Designing a minibinder against the bacterial ribonuclease P protein component

Target sequence: MRFITSTREFQSIYQNYTKFSGNLFIYLIENNSSEEEFAVGIVTSKKVGKAVRRNKIKRRVKSFFRENRAQISAKGKMIIIAKPAAADADWQEIKKELHDFLEKIKTK

Starting binder, 69 residues: DEEDEEINKLRIFVNLVVQLEELKDGDSEEAKAERKRLIKAAREIMEEAGLDDDDDIVKGFVELVKELQ

Predicted structure:
């Protein structure tokens, strides 16, 4: 797995995605992606709060994906957008939602 | 619907940055003027969306503006 920093990759996802909305995050999954390595872009908005709070959420989400990279079997590209509720959530709540979402999108 | 509006704002931002990238090597007066308009428009959306230079979605824009200086 890797993190998205390329503007063209963000653009590609925004042009054709399926949206899933959780309690803490919005997930945009690129439709018809050919990407073999799971790739994640992380976005926060000013509704989340000040920069310190937004950066804390970004660090926590990145830490989750780094800690779980060996267990991620998904492919393709996704954008995760933090909702205001994520700013007030504790670490266990964030991990639980992200874990549950990854389980939901697994192929059986 | 507020989620869709936020998503659309970010989509417009990345489209502006791609357009700016496509004009980065242009040396005509029209290309220079258009790059200035695109940079201004992108910065306005960054402010509206609360994005800053540390956000991954903004990194391409920040690097591109540095190259154009």
């Amino acid at each position: 797995m890797r993190f998205i920093t390329s503007t063209r990759e963000f653009q590609s996802i925004y042009q054709n995605y399926t949206k899933f909305s959780g309690n803490l995050f919005i997930y945009l999954i690129e439709n018809n992606s050919s990407e073999e390595e799971f790739a994640v872009g992380i976005v926060t908005s000013k509704k989340v709060g000040k920069a310190v709070r937004r950066n804390k959420i970004k660090r926590r989400v990145k830490s989750f994906f780094r800690e779980n990279r060996a267990q991620i079997s998904a492919k393709g590209k996704m954008i995760i957008i933090a909702k205001p509720a994520a700013a007030d959530a504790d670490w266990q709540e964030i991990k639980k939602e992200l874990h549950d979402f990854l389980e939901k999108i697994k192929t059986k | 619907d507020e989620e869709d509006e936020e998503i659309n704002k970010l989509r417009i931002f990345v489209n502006l940055v791609v357009q700016l990238e496509e004009l980065k090597d242009g040396d005509s007066e029209e290309a220079k003027a258009e790059r200035k308009r695109l940079i201004k428009a992108a910065r306005e959306i960054m402010e509206e969306a609360g994005l800053d230079d540390d956000d991954d979605i903004v990194k391409g824009f920040v690097e591109l503006v540095k190259e154009l200086q």

The site combines a target helix bearing T7, R8, F10, Q11 and Y14, strands bearing Y17, K19, I26, L28, V43 and I81, and a basic stretch that includes K46, R54, K58 and K62. The binder lays its first helix along the former two and brings an acidic loop to the last. All structures and binding outcomes here are computational predictions, not measurements.

Each mutant is made from, and compared with, the best design so far, called the parent. Replacements are always in the binder.

The first mutant combines E3L, E6T and V17I. E3 forms salt bridges with the target's K19 and K83 and a hydrogen bond with S21, E6 hydrogen-bonds to S45, and V17 rests on T7. The predicted result is a large loss in binding. L3 keeps only its packing on the target's I26, T6 grazes K47, and I17 stays on T7. Losing polar partners is a plausible cause.

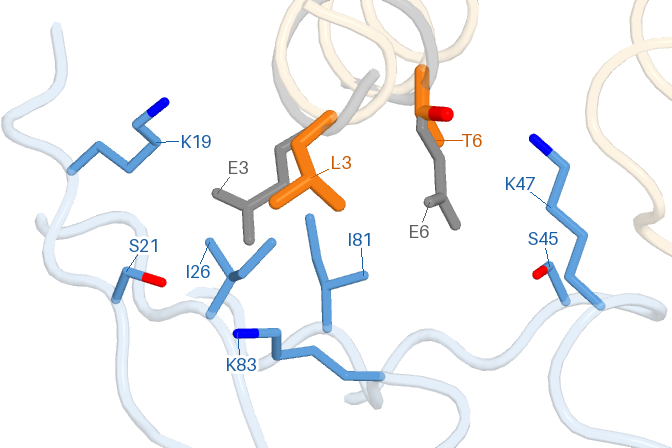
E3L and E6T near the target's K19, S21, S45 and K83, with old side chains gray, new ones orange and target residues blue. In every panel, a dashed line is a polar contact in that particular model; only those that persist from model to model count as bonds in the text.

D55E lengthens a loop aspartate that pairs with the target's K58. Against the parent, it likely wins on binding. E55 keeps the salt bridge and adds hydrogen bonds to the side chain and backbone of the target's T44. The extra methylene apparently lets one carboxylate serve both residues. This mutant becomes the parent.

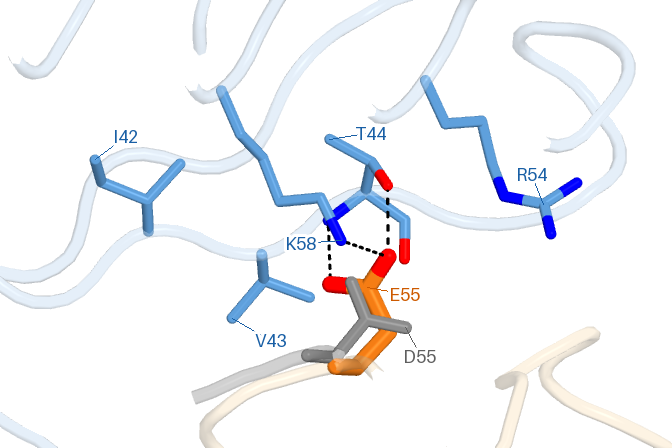
D55E with the target's T44, R54 and K58.

Next come E21R and A49P. E21 pairs with the target's R8, while A49 only brushes S45. Under these replacements, predicted binding is worse. R21 finds no lasting partner, and P49 makes only glancing contacts. Arginine may be repelled by R8, and proline may strain the binder's second helix.

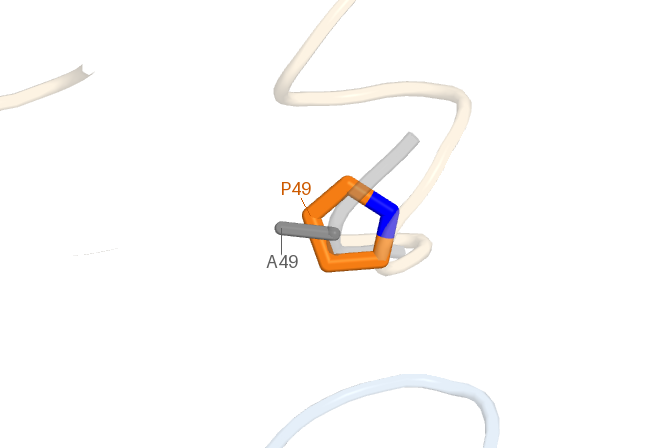
A49P, with no target residue near enough to be drawn.

L10E, R11Y and E22K arrive together. L10 lies against the target's Y14, V43 and I81, R11 against Y14, and E22 pairs with R8. As a result, predicted affinity falls sharply. E10 hydrogen-bonds to the target's Y14, Y11 lies on Y14 and Q15, and K22 has no partner. A carboxylate beside nonpolar V43 and a lost salt bridge could both be costly.

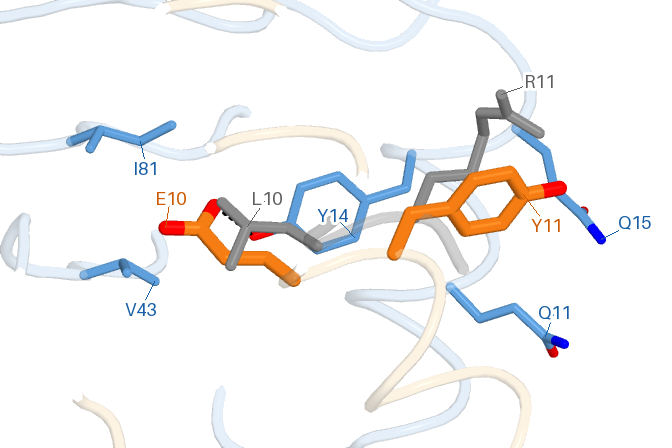
L10E and R11Y with the target's Y14, Q15, V43 and I81.

Another mutant carries L10V, E55Y and F61T, changing the leucine on the target's Y14, V43 and I81, the glutamate on T44 and K58, and a phenylalanine with no stable target contact. These likely make a looser binder. V10 reaches only Y14, while Y55 and T61 hold nothing on the target. Losing the glutamate's bonds probably contributes.

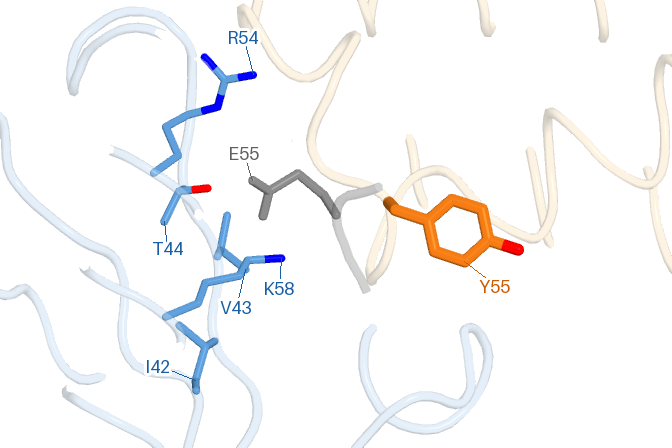
E55Y with the target's T44, R54 and K58.

Now consider I7K, R11Q and V17L. I7 nestles among the target's Y14, Y17, K19 and L28, R11 lies on Y14, and V17 on T7. The modelled result is a large loss relative to the parent. K7 hydrogen-bonds to the target's Y17 but leaves Y14, Q11 bonds to Y14's backbone, and L17 stays on T7. A positive charge may be unwelcome between the target's L28 and K19.

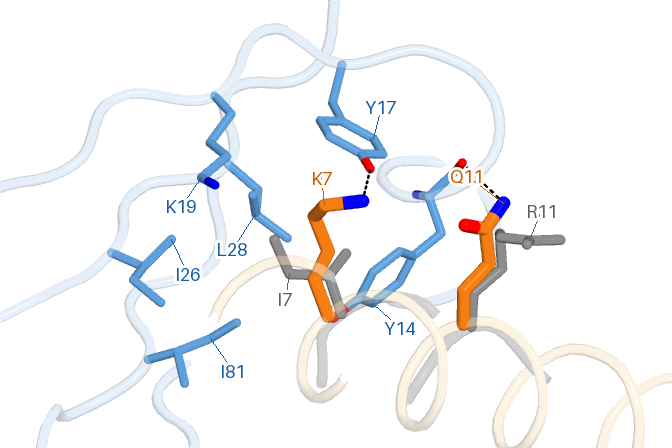
I7K and R11Q with the target's Y14, Y17, K19 and L28.

E6Y, K40R and E55D follow. In this parent E6 pairs with the target's K47, K40 is away from the interface, and E55 links T44 and K58. The mutant likely loses on binding. Y6 trades its salt bridge for packing on the target's S45 and I81, R40 stays clear, and D55 bonds only to T44. Aspartate again seems too short to hold both partners.

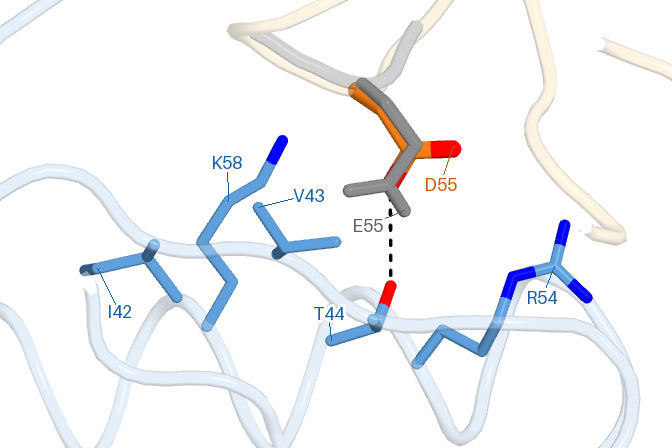
E55D with the target's T44 and K58.

V18A shrinks a residue lying on the target's R8 and Q11, and the accompanying E55Q neutralizes the partner of T44 and K58. Under this pair, computed binding is worse. A18 makes only slight contact. Q55 preserves the hydrogen bonds to T44 but cannot form the salt bridge, which suggests that charge matters as well as reach.

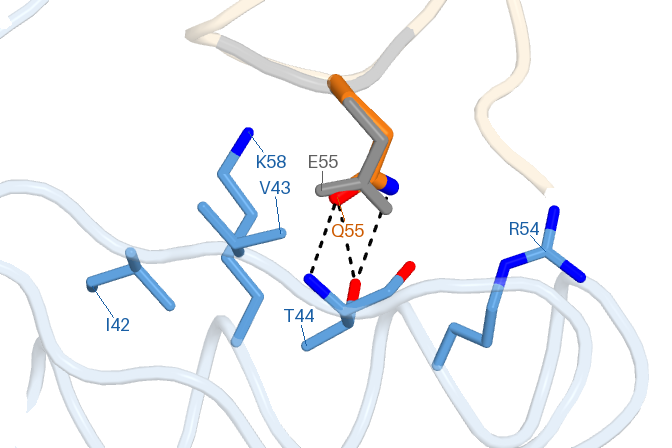
E55Q with the target's T44 and K58.

L10I is paired with E55Y, again altering the contacts with the target's Y14, V43 and I81 and with T44 and K58. Predicted affinity decreases. I10 touches only Y14, and Y55 merely skims K58. Tyrosine seems a poor substitute for the carboxylate, though it is not tested alone.

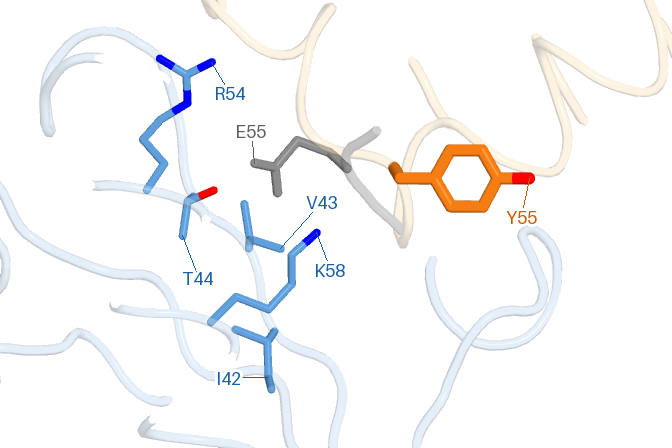
E55Y with the target's V43, T44 and K58.

D1S and M46K change a terminal residue that grazes the target's K19 and a methionine in the binder's second helix with no lasting target contact. Together they likely make a tighter binder. Neither gains a partner, and although the binder's V14 now packs on the target's T7, the contacts do not clearly explain the gain. Both are carried forward in the new parent.

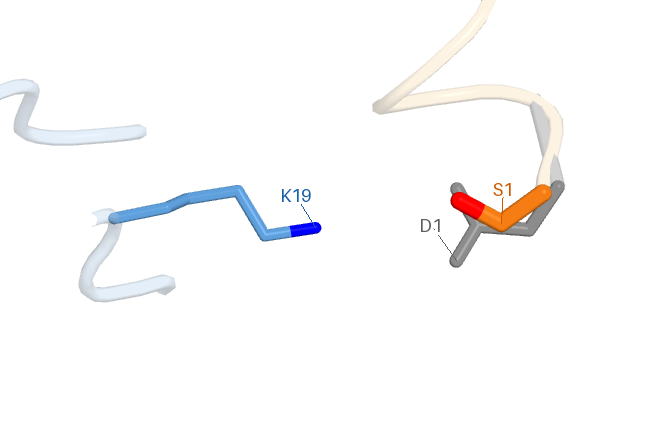
D1S with the target's K19.

D56E lengthens a loop residue that lies on the target's T5 and F10 and pairs with K62. The predicted result is parity with the parent, which is retained. E56 keeps the packing without the salt bridge, so that bridge may contribute little.

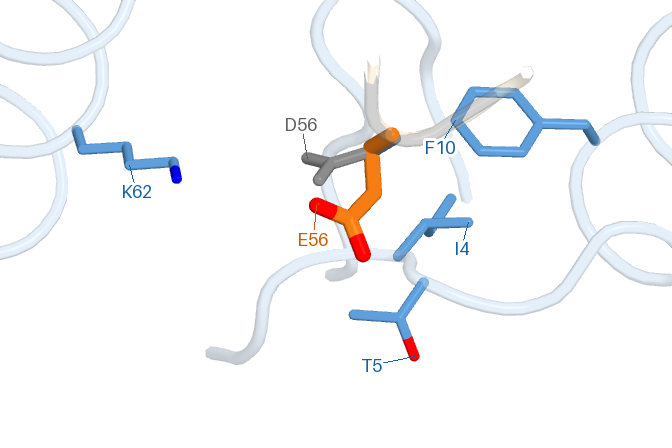
D56E with the target's T5, F10 and K62.

R11S and V18A trim side chains resting on the target's Y14 and on R8 and Q11, respectively. The mutant likely ties on binding and is not adopted. S11 still touches Y14, while A18 is left with faint contacts. Neither position appears to need bulk, which points to E55Q as the cause of the earlier loss with V18A.

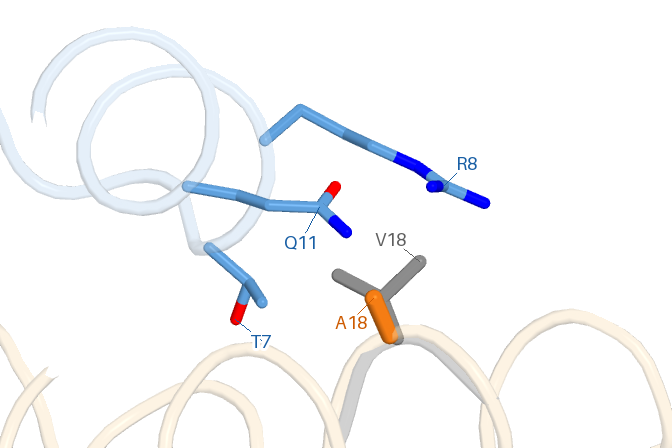
V18A with the target's T7, R8 and Q11.

D56S removes the charge facing the target's K62, beside T5 and F10. Under it, predicted binding is essentially unaffected, and the parent stays. S56 still packs on T5 and F10, further evidence that this salt bridge is dispensable.

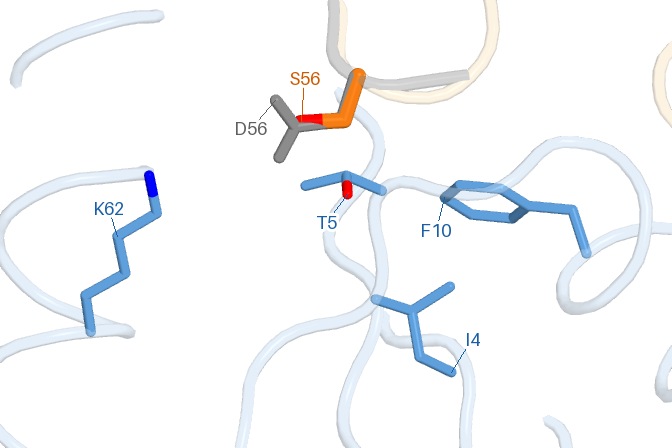
D56S with the target's T5, F10 and K62.

I7F, R11K and V17I change the residue among the target's Y14, Y17, K19 and L28, along with those on Y14 and T7. Predicted affinity drops steeply. K11 and I17 keep their partners, but F7 shifts from both tyrosines toward the target's I26 and I81, and the binder's L10 loses V43 and I81. The ring may fit poorly, although the enlarged residue 17 is also a suspect.

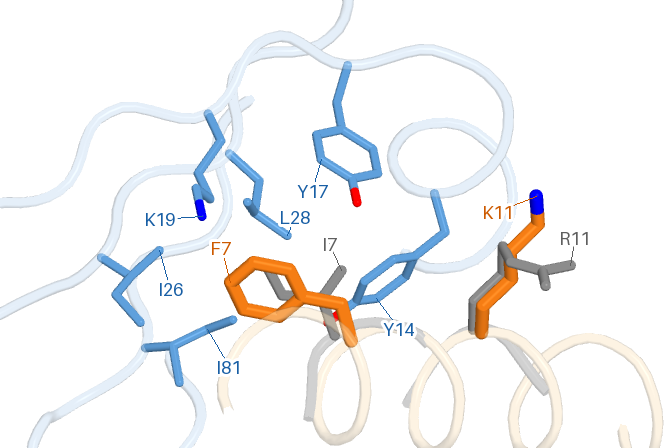
I7F and R11K with the target's Y14, Y17, I26, L28 and I81.

I7W alters that same position, and G50D replaces a glycine whose backbone bonds to that of the target's K46. They likely make a much looser binder. D50 keeps that bond and adds another to the backbone of the target's K47, but W7 touches only I26, and L10 again loses V43 and I81. Excess bulk at position 7 is a reasonable explanation, though losing glycine could also strain the loop.

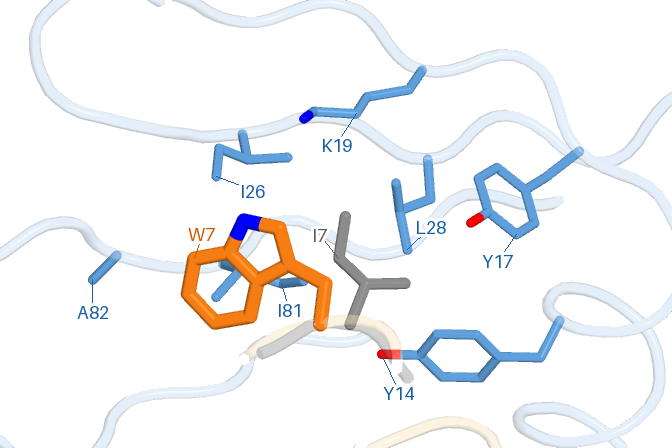
I7W with the target's Y14, Y17, I26 and L28.

D52Y replaces an aspartate that lies on the target's K46 and pairs with R54. Modelled binding comes out level with the parent, which stands. Y52 packs on both residues, perhaps making up for the lost salt bridge.

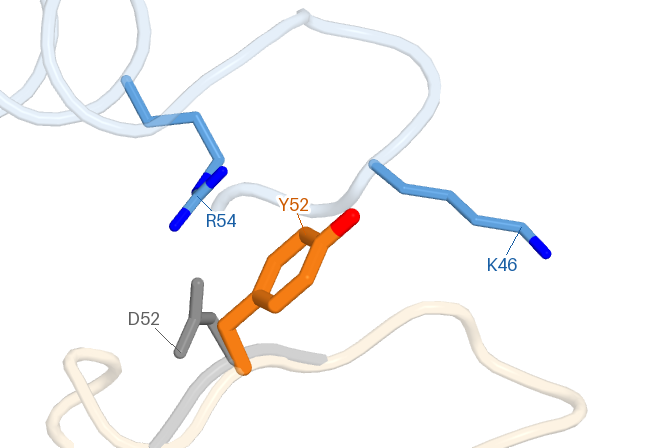
D52Y with the target's K46 and R54.

D54E extends a binder residue that pairs with the target's R54 and K58. It likely ties with the parent and is not kept. E54 retains only a light touch on K58. Exposed salt bridges often contribute little because water competes for the charges, which may apply here.

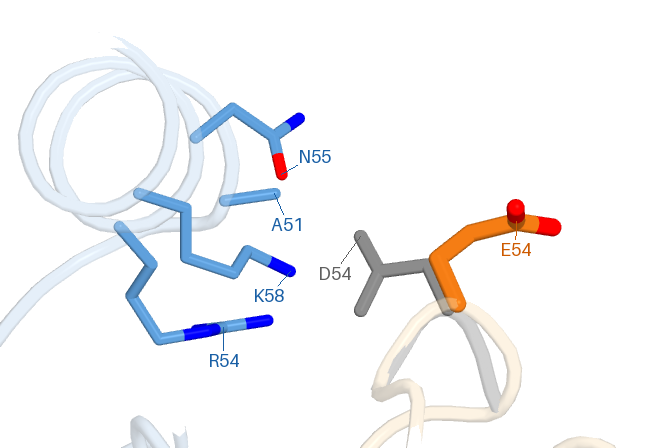
D54E with the target's R54 and K58.

L10Q comes with G60P and E63R. L10 lies on the target's Y14, V43 and I81, G60 grazes T7, and E63 has no stable target contact. Under these replacements, predicted binding is better. Q10 gives up V43 and I81 but hydrogen-bonds to Y14, as E10 does, now without a charge. P60 brushes the target's T5 and T7 and may stiffen the binder's third helix near its start, while R63 stays unpaired. No replacement can be credited alone, and all three enter the parent.

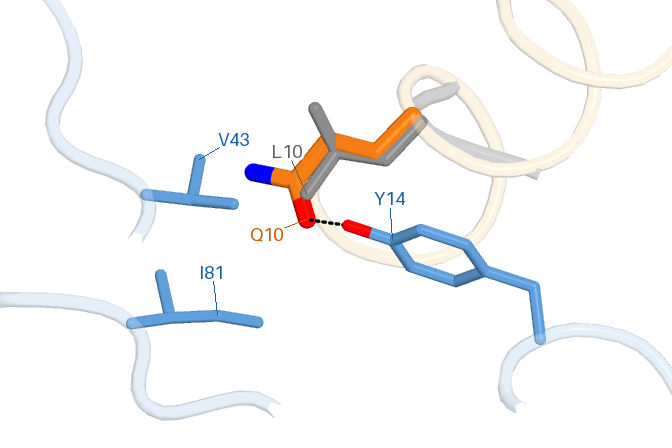
L10Q with the target's Y14, V43 and I81.

Q10F, V18T and A49Y change the hydrogen-bond partner of the target's Y14, a valine now on T7, R8 and Q11, and an alanine that skims S45. Predicted affinity decreases. F10 regains V43 and I81 but loses the hydrogen bond, T18 keeps only the target's Q11, and Y49 takes over G50's backbone bond to K46. More nonpolar contact at position 10 does not appear to offset the other changes.

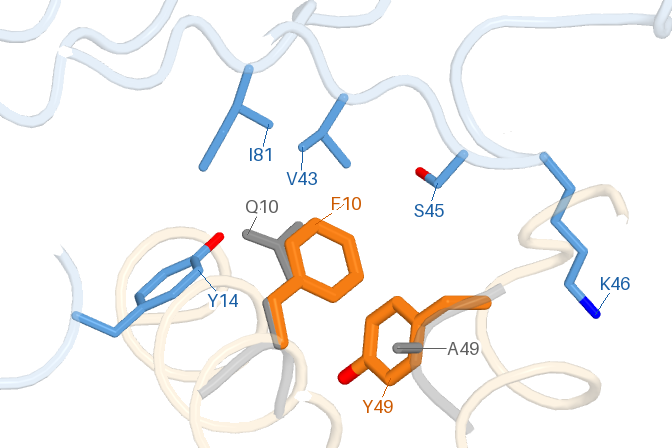
Q10F and A49Y with the target's Y14, V43, S45, K46 and I81.

The best design carries D1S, L10Q, M46K, D55E, G60P and E63R. It is predicted to bind far better than the start, with a confidently modelled interface.

Final sequence: SEEDEEINKQRIFVNLVVQLEELKDGDSEEAKAERKRLIKAAREIKEEAGLDDDEDIVKPFVRLVKELQ

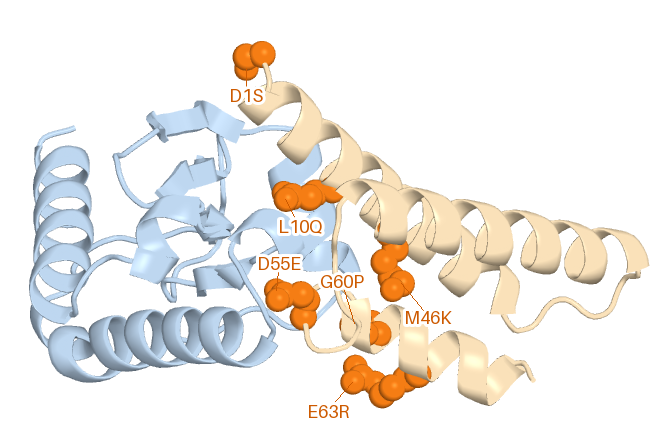
The final complex, with the target pale blue, the binder pale orange and side chains that differ from the start as orange spheres.

The predictions favor a glutamate at binder position 55, long enough to bond to the target's T44 and charged to pair with K58. This is the best-isolated preference. They also favor isoleucine at 7 among the target's Y14, Y17 and L28, and neutral glutamine at 10 beside Y14, although both conclusions rest on combined replacements. The binder's V14 and I57 pack on the target's F10 and Y14 but are untested.

Acidic residues at binder positions 3, 6, 21 and 22 seem worth keeping near the target's K19, K83, K47 and R8, whereas 11, 18, 52, 54 and 56 tolerate the changes tried in mutants predicted to tie. With the same caution about combined replacements, the predictions argue against a charge or an aromatic ring at 7, a larger residue than valine at 17, positive charges facing the target's R8, and shorter or uncharged residues at 55.